A phenylalanine on a helix, with acidic and polar neighbours, marks this site on the rhodanese-like domain of a putative sulphurtransferase from Ichthyocystis. The binder is a nanobody.

Target: MKQLLPRQLKNWLDDPNVEKPILIDIRSAEEFELCSIPNSISVPDDSIYDFYHSLDPYLPMVVVCHGFDRSVSVALFLERKGFLNVSVLIGGIDAWAMRVDQTMPRYK

Starting nanobody: QVQLQESGGGLVQPGGSLRLSCAASGDVSSIRLMGWYRQSPGKQRELVATISRGGNTYHVYSVKGRFTISRENAKNAWYLQMNSLKPEDTGVYYCHAYLRGGRHSWGQGTQVTVSS

The predicted pose of the binder on its target:
């Protein structure tokens, strides 16, 4: 999988010349309610292990967690299922709030 | 731009059935994922089911075996067949499209009420 810094993801989302990734947020529903990257799809907890069936494996996607470790495990799972364009966000939504959108609330 | 129009909501007794319909118009070729969400009173909108352009589906655990999402390619439409309805299924149901370019399109919502 590709590992993206928050600024790299921001640049991708802002580039009008490339297909934007589908943003899959795997945090709990409660965490998603607190904050989220605009236009992300909430797929909380273990739901991703069933939800992925509804996705086209050629679509570019970014897996977002609070930090990093669980997003890597999910990305490896998706790659094993034949997903070709899986990325993870380094430092998760916490790093996104720090580096890209300082108006976003941060939590532990 | 994609416009979505729901229909098919209503009042039904527990154990009953409803079929929701969503019709899409506008730039329908931009649709990447189709779905249904619902919002119960006092709660956030939650995902119920999705279907890909290729026909692959997902249903949230609480509706598996009772609800079925489907699509009709020629009509740019998708449906939610809701069987064995329970009071906890009560809420406003929204059709949803995830579009090329990372945007979401939403219908206006249709009320589903399950009450004796």
């Amino acid at each position: 999988m590709k590992q993206l810094l928050p600024r790299q993801l921001k640049n991708w989302l802002d580039d009008p010349n490339v297909e934007k990734p589908i943003l899959i947020d795997i945090r709990s529903a409660e965490e998603f309610e607190l904050c989220s990257i605009p236009n992300s799809i909430s797929v909380p907890d273990d739901s991703i292990y069933d939800f992925y069936h509804s996705l086209d494996p050629y679509l570019p996607m970014v897996v977002v967690c609070h930090g990093f470790d669980r997003s890597v495990s999910v990305a490896l799972f998706l790659e094993r299922k034949g997903f070709l364009n899986v990325s993870v966000l380094i430092g998760g939504i916490d790093a996104w709030a720090m580096r890209v959108d300082q108006t976003m609330p941060r939590y532990k | 731009q994609v416009q979505l129009q729901e229909s098919g909501g209503g009042l039904v007794q527990p154990g009953g059935s409803l079929r929701l319909s969503c019709a899409a118009s506008g730039d329908v070729s931009s649709i990447r994922l189709m779905g249904w969400y619902r919002q119960s009173p006092g709660k956030q909108r939650e995902l119920v089911a999705t279907i890909s352009r290729g026909g692959n589906t997902y249903h949230v655990y609480s509706v598996k075996g009772r609800f079925t999402i489907s699509r009709e390619n020629a009509k740019n439409a998708w449906y939610l067949q809701m069987n064995s309805l329970k009071p906890e299924d009560t809420g406003v149901y929204y059709c949803h499209a995830y579009l090329r370019g990372g945007r979401h399109s939403w219908g206006q919502g249709t009320q589903v009420t399950v009450s004796s």

All structures and outcomes here are computed predictions, not measurements, and real binding may differ. Numbering is sequential along each chain, with no antibody scheme, and residues belong to the nanobody unless marked as the target's. Each variant is built on and compared with the reference, the best design so far.

## Variant 1

Which way does T50A, in CDR2, move binding?

Result: Sharply downward, by prediction. The threonine rests against target F51 and hydrogen-bonds to target S54. Alanine is smaller and has no hydroxyl, which may explain why the variant cannot be placed reliably.

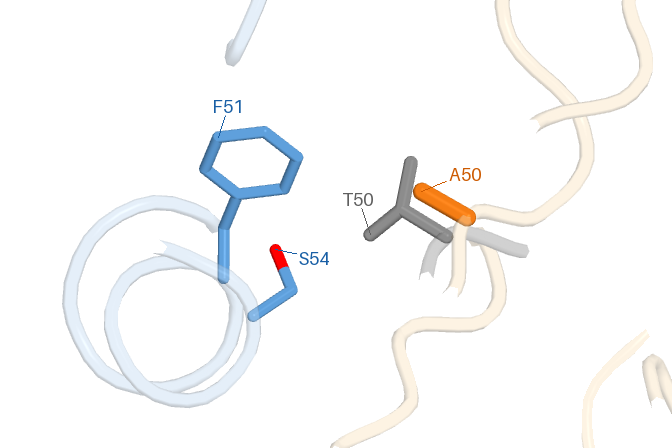
T50A beside target F51 and S54, with the old side chain gray, the new one orange and target residues blue. Here and below, any dashes link polar atoms that lie close in one sampled model; a bond that most other predictions lack is treated as absent in the text.

## Variant 2

Would T57S/Y58R/Y98K outcompete the reference?

Result: No, it is expected to lose badly. T57 is peripheral, but Y58 lies against target D50 and F51, while Y98 hydrogen-bonds to the backbone of target P21 and I22. No dependable pose remains, possibly because flexible, charged chains replace both rings.

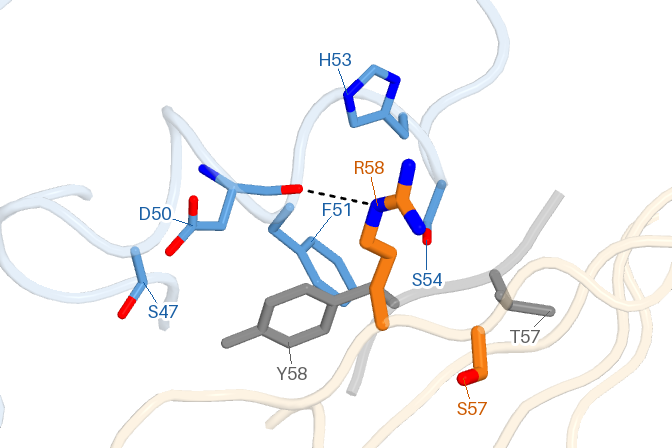
Y58R and T57S near target S47, D50, F51, H53 and S54.

## Variant 3

You need a binder at least as good as the reference. Does N56Y clear that bar?

Result: Yes, it is predicted to surpass it, and becomes the reference. This CDR2 asparagine only grazes target H53 and S54. Tyrosine packs against both and hydrogen-bonds to target D50, apparently outweighing contacts lost at L33, L47 and T50.

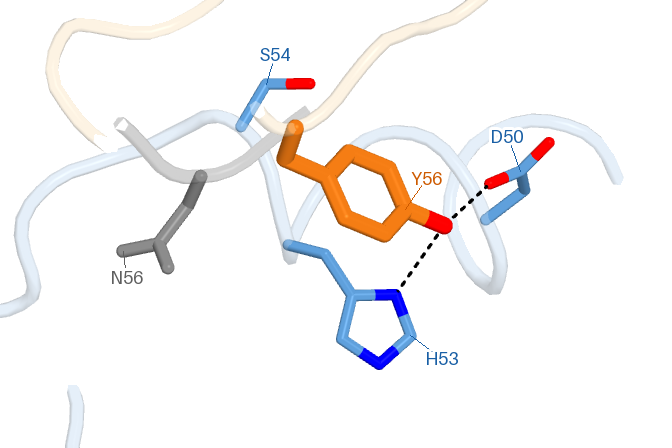
N56Y with target D50, H53 and S54.

## Variant 4

In which direction does Y56L change binding?

Result: Predicted binding deteriorates greatly. Leucine cannot hydrogen-bond to target D50 and scarcely reaches target H53 and S54. The pose shifts, trading contacts elsewhere. Hydrophobic bulk alone seems a poor substitute for tyrosine.

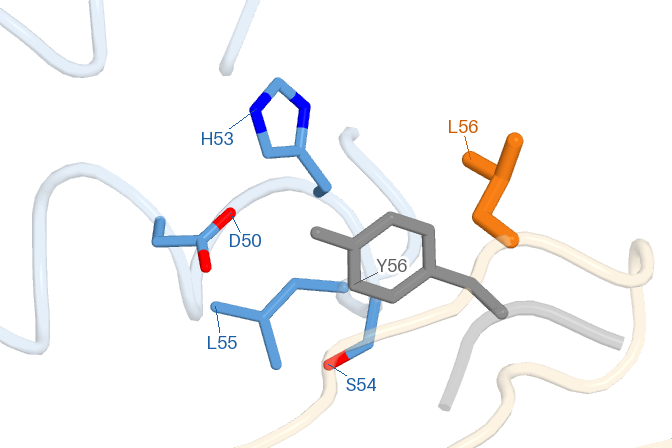
Y56L with target D50, H53, S54 and L55.

## Variant 5

Would Y58F beat the reference to the target?

Result: Plausibly not; they are modelled as evenly matched, so Y58 stays. Either ring lies against target S47, D50 and F51, suggesting that the hydroxyl adds little.

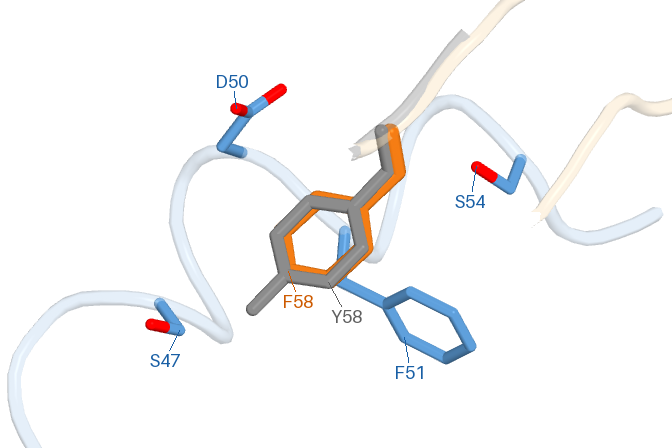
Y58F beside target S47, D50, F51 and S54.

## Variant 6

Is L33R/G101A/G102K at least as good as the reference?

Result: No, it is predicted to fall far short. In the reference, CDR1's L33 sits near target F51 and L55. In CDR3, G101 shares a backbone hydrogen bond with target K20, and G102 skims target E19 and K20. The variant has no reliable pose, and the mutations' effects cannot be separated.

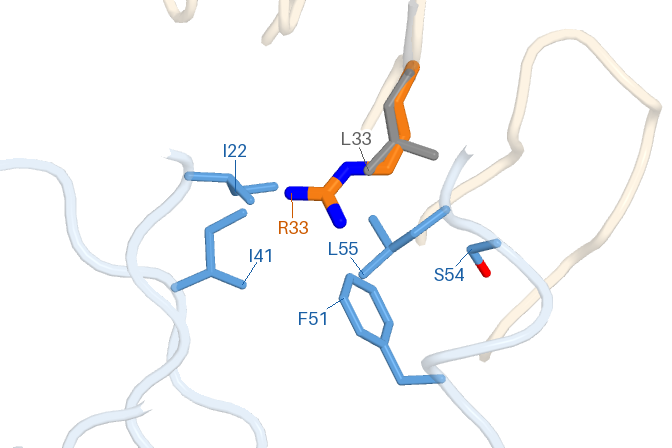
L33R, laid onto the earlier pose, among target I22, I41, F51, S54 and L55.

## Variant 7

Does G101S move binding up or down?

Result: Up: predicted binding improves, and this becomes the reference. The backbone hydrogen bond to target K20 disappears, so local contacts do not explain the gain. The benefit may be indirect: although Q44 loses hydrogen bonds, L33 now meets target L55, L47 regains target F51, and T50 bonds to target S54 again.

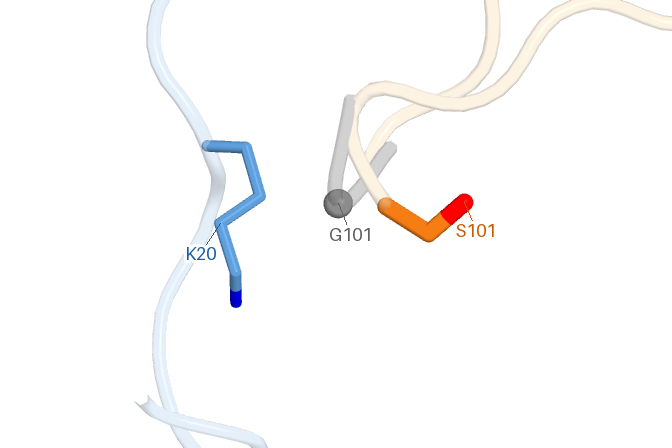
G101S near target K20, with the old binder laid onto the new pose.

## Variant 8

Would R53S/Y56N/H104R outcompete the reference?

Result: Yes, it is expected to, and all three mutations carry forward. R53 hardly reaches target D56, whereas serine hydrogen-bonds to it through both side chain and backbone. R104 keeps histidine's packing against target N39 and I41, with its hydrogen bond moving from the backbone of target N39 to that of S40. Y56 makes only glancing contact in the G101S design, so restoring asparagine may cost little. No single mutation can claim the gain.

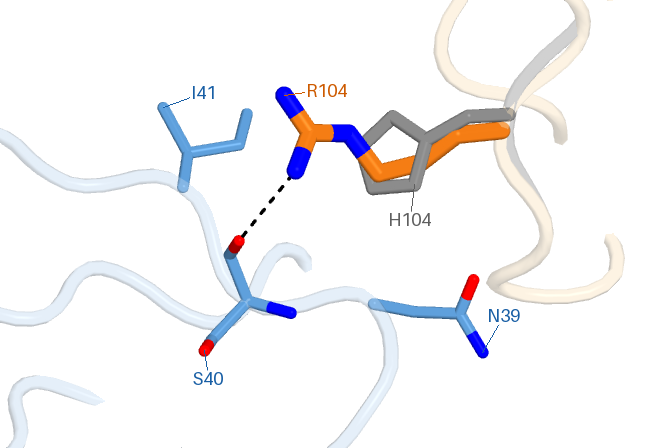
H104R with target N39, S40 and I41.

## Variant 9

Does S52E/N56Y/R103E meet the standard of the reference?

Result: No, the prediction puts it far below. S52 fits against target S54, with a hydrogen bond between their backbones, while N56 and R103 make only light contact. The variant finds no convincing pose. Added negative charge near target D50 and D56 is one possible cause.

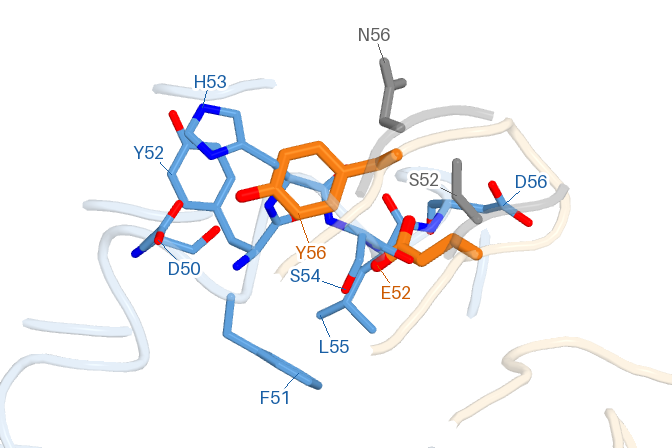
S52E and N56Y, laid onto the earlier pose, along target D50 through D56.

## Variant 10

Which way does L33F/I51V/R104P shift binding?

Result: Steeply downward in the model. F33 adds target I22 and I41 to its contact with target L55, and position 51 stays marginal. Proline loses arginine's contacts with target S40 and I41, and Y98 loses a hydrogen bond to target L23. Proline may distort CDR3, though it is not tested alone.

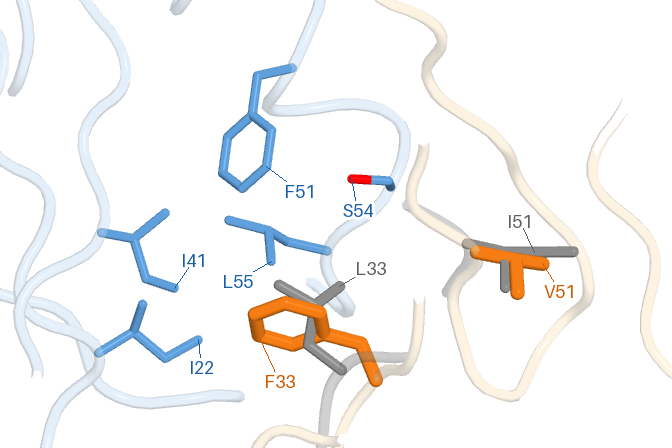
L33F and I51V near target I22, I41, F51, S54 and L55.

## Variant 11

Would R32N/S52N/Y98V win against the reference?

Result: No, it is predicted to lose heavily. The mutations strike R32's salt bridge to target E19, S52's close fit against target S54, and Y98's hydrogen bonds to the backbone of target P21, L23 and N39. No trustworthy pose emerges, and any of the three could contribute.

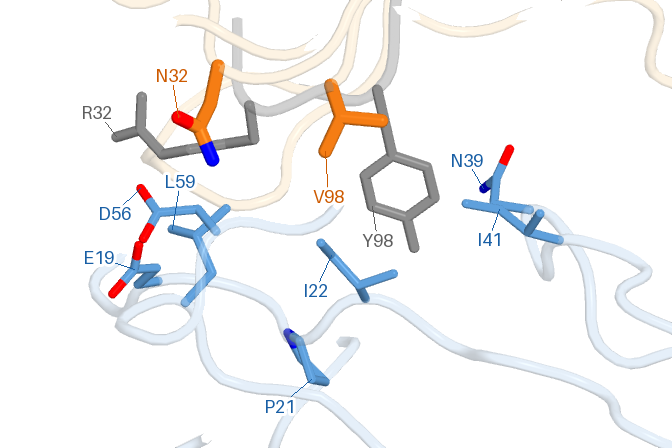
Y98V and R32N with target E19, P21, I22, N39, I41, D56 and L59.

## Variant 12

Does R32F, in CDR1, clear the bar set by the reference?

Result: No, its computed binding falls far short. Phenylalanine keeps contact with target L59 and adds target I22, but forfeits the salt bridge to target E19. Y98, R100 and R104 also lose contacts. Extra packing apparently cannot replace the charge pair.

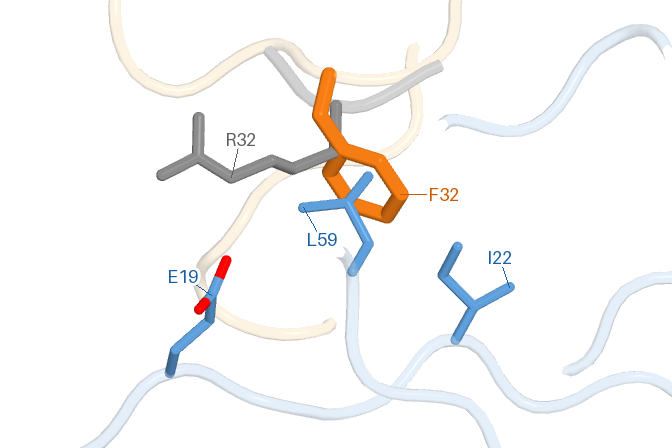
R32F beside target E19, I22 and L59.

## Variant 13

In which direction does R104K take binding?

Result: Downward: predicted binding deteriorates. Lysine keeps the charge, the packing against target N39 and I41, and the hydrogen bond to target S40, even adding one from its backbone to target N39. These contacts do not explain the decline.

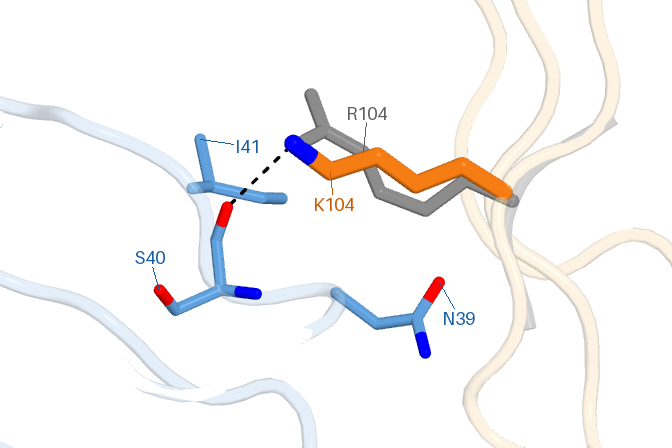
R104K with target N39, S40 and I41.

## Variant 14

Would S52A/G54A/Y98N outcompete the reference?

Result: No, it is expected to lose. A52 preserves serine's contacts and adds target L55, while position 54 stays peripheral. N98 gives up tyrosine's hydrogen bonds and only brushes target I22 and I41, making it the likeliest, though unproven, cause.

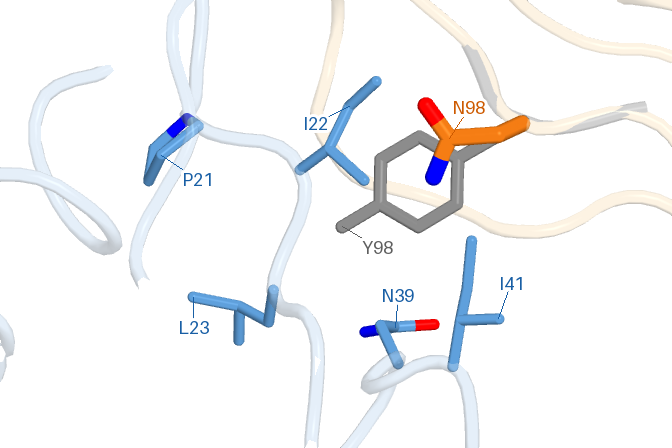
Y98N with target P21, I22, L23, N39 and I41.

## Variant 15

Is R32L at least a match for the reference?

Result: No, it is modelled as far weaker. Leucine still touches target L59 but cannot pair with target E19, and S53 loses a hydrogen bond to target D56. As with phenylalanine, the missing positive charge is a plausible reason.

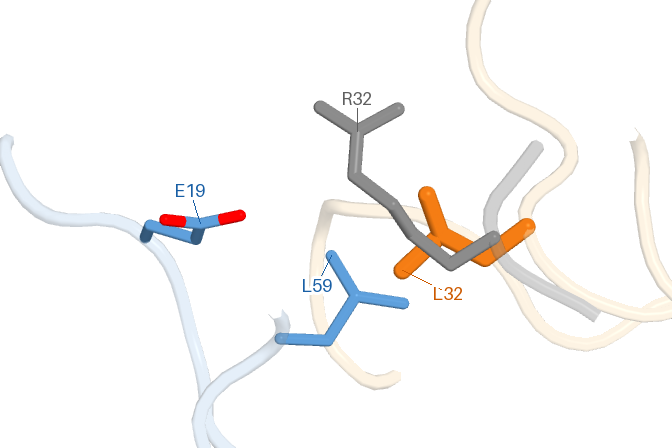
R32L beside target E19 and L59.

## Variant 16

Which way does L33R alone move binding?

Result: Far downward, by prediction. Leucine nestles against target L55, whereas the arginine variant has no credible pose. This hydrophobic patch probably resists burying a charge, which could also account for variant 6.

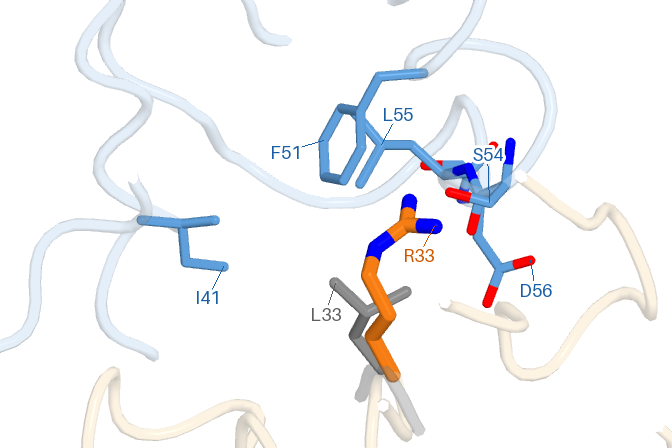
L33R, laid onto the earlier pose, near target I41, F51, S54, L55 and D56.

## Variant 17

Would Y58L beat the reference to the target?

Result: No, it is predicted to lose by a wide margin. Tyrosine covers target D50 and F51, and with leucine the complex cannot be modelled confidently. Since phenylalanine is tolerated in variant 5, the flat aromatic ring seems to be what matters.

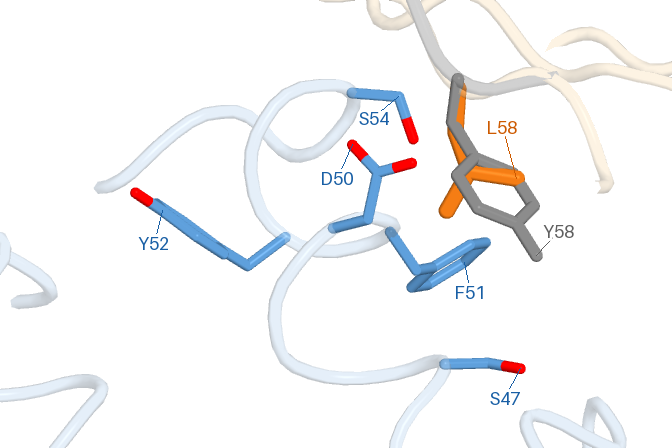
Y58L, laid onto the earlier pose, near target S47, D50, F51, Y52 and S54.

## What the target wants

The best design is variant 8, which differs from the start by R53S/G101S/H104R. It has a confidently modelled interface and is predicted to bind far better than the starting nanobody.

Final nanobody: QVQLQESGGGLVQPGGSLRLSCAASGDVSSIRLMGWYRQSPGKQRELVATISSGGNTYHVYSVKGRFTISRENAKNAWYLQMNSLKPEDTGVYYCHAYLRSGRRSWGQGTQVTVSS

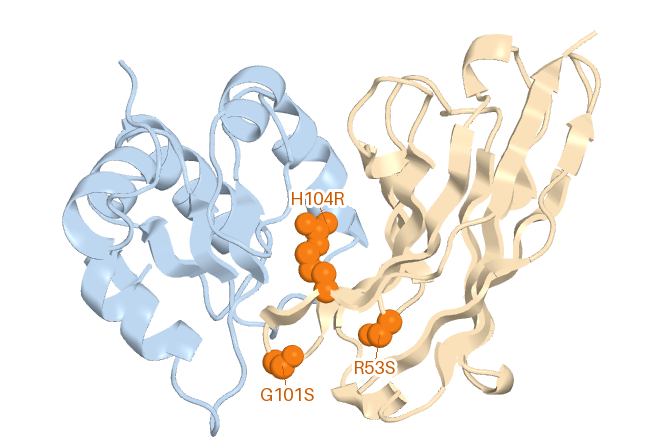
The final complex, with the target pale blue, the binder pale orange and side chains that differ from the start as orange spheres.

Around target F51, the predictions favor an aromatic ring at nanobody position 58 and threonine at 50, supported by framework L47 and a salt bridge from K64 to target D50. Small residues at 52 and 53 appear to suit target S54 and D56, although neither position is tested alone.

Elsewhere, they favor arginine at 32 to pair with target E19, and leucine at 33 against target L55. In CDR3 they favor serine at 101, arginine over lysine at 104, and probably tyrosine at 98, which combines packing against target I22 and I41 with hydrogen bonds to the target backbone.

The changes they disfavor are a hydrophobic residue at 32, a positive charge at 33, alanine at 50, leucine at 56 and loss of the ring at 58.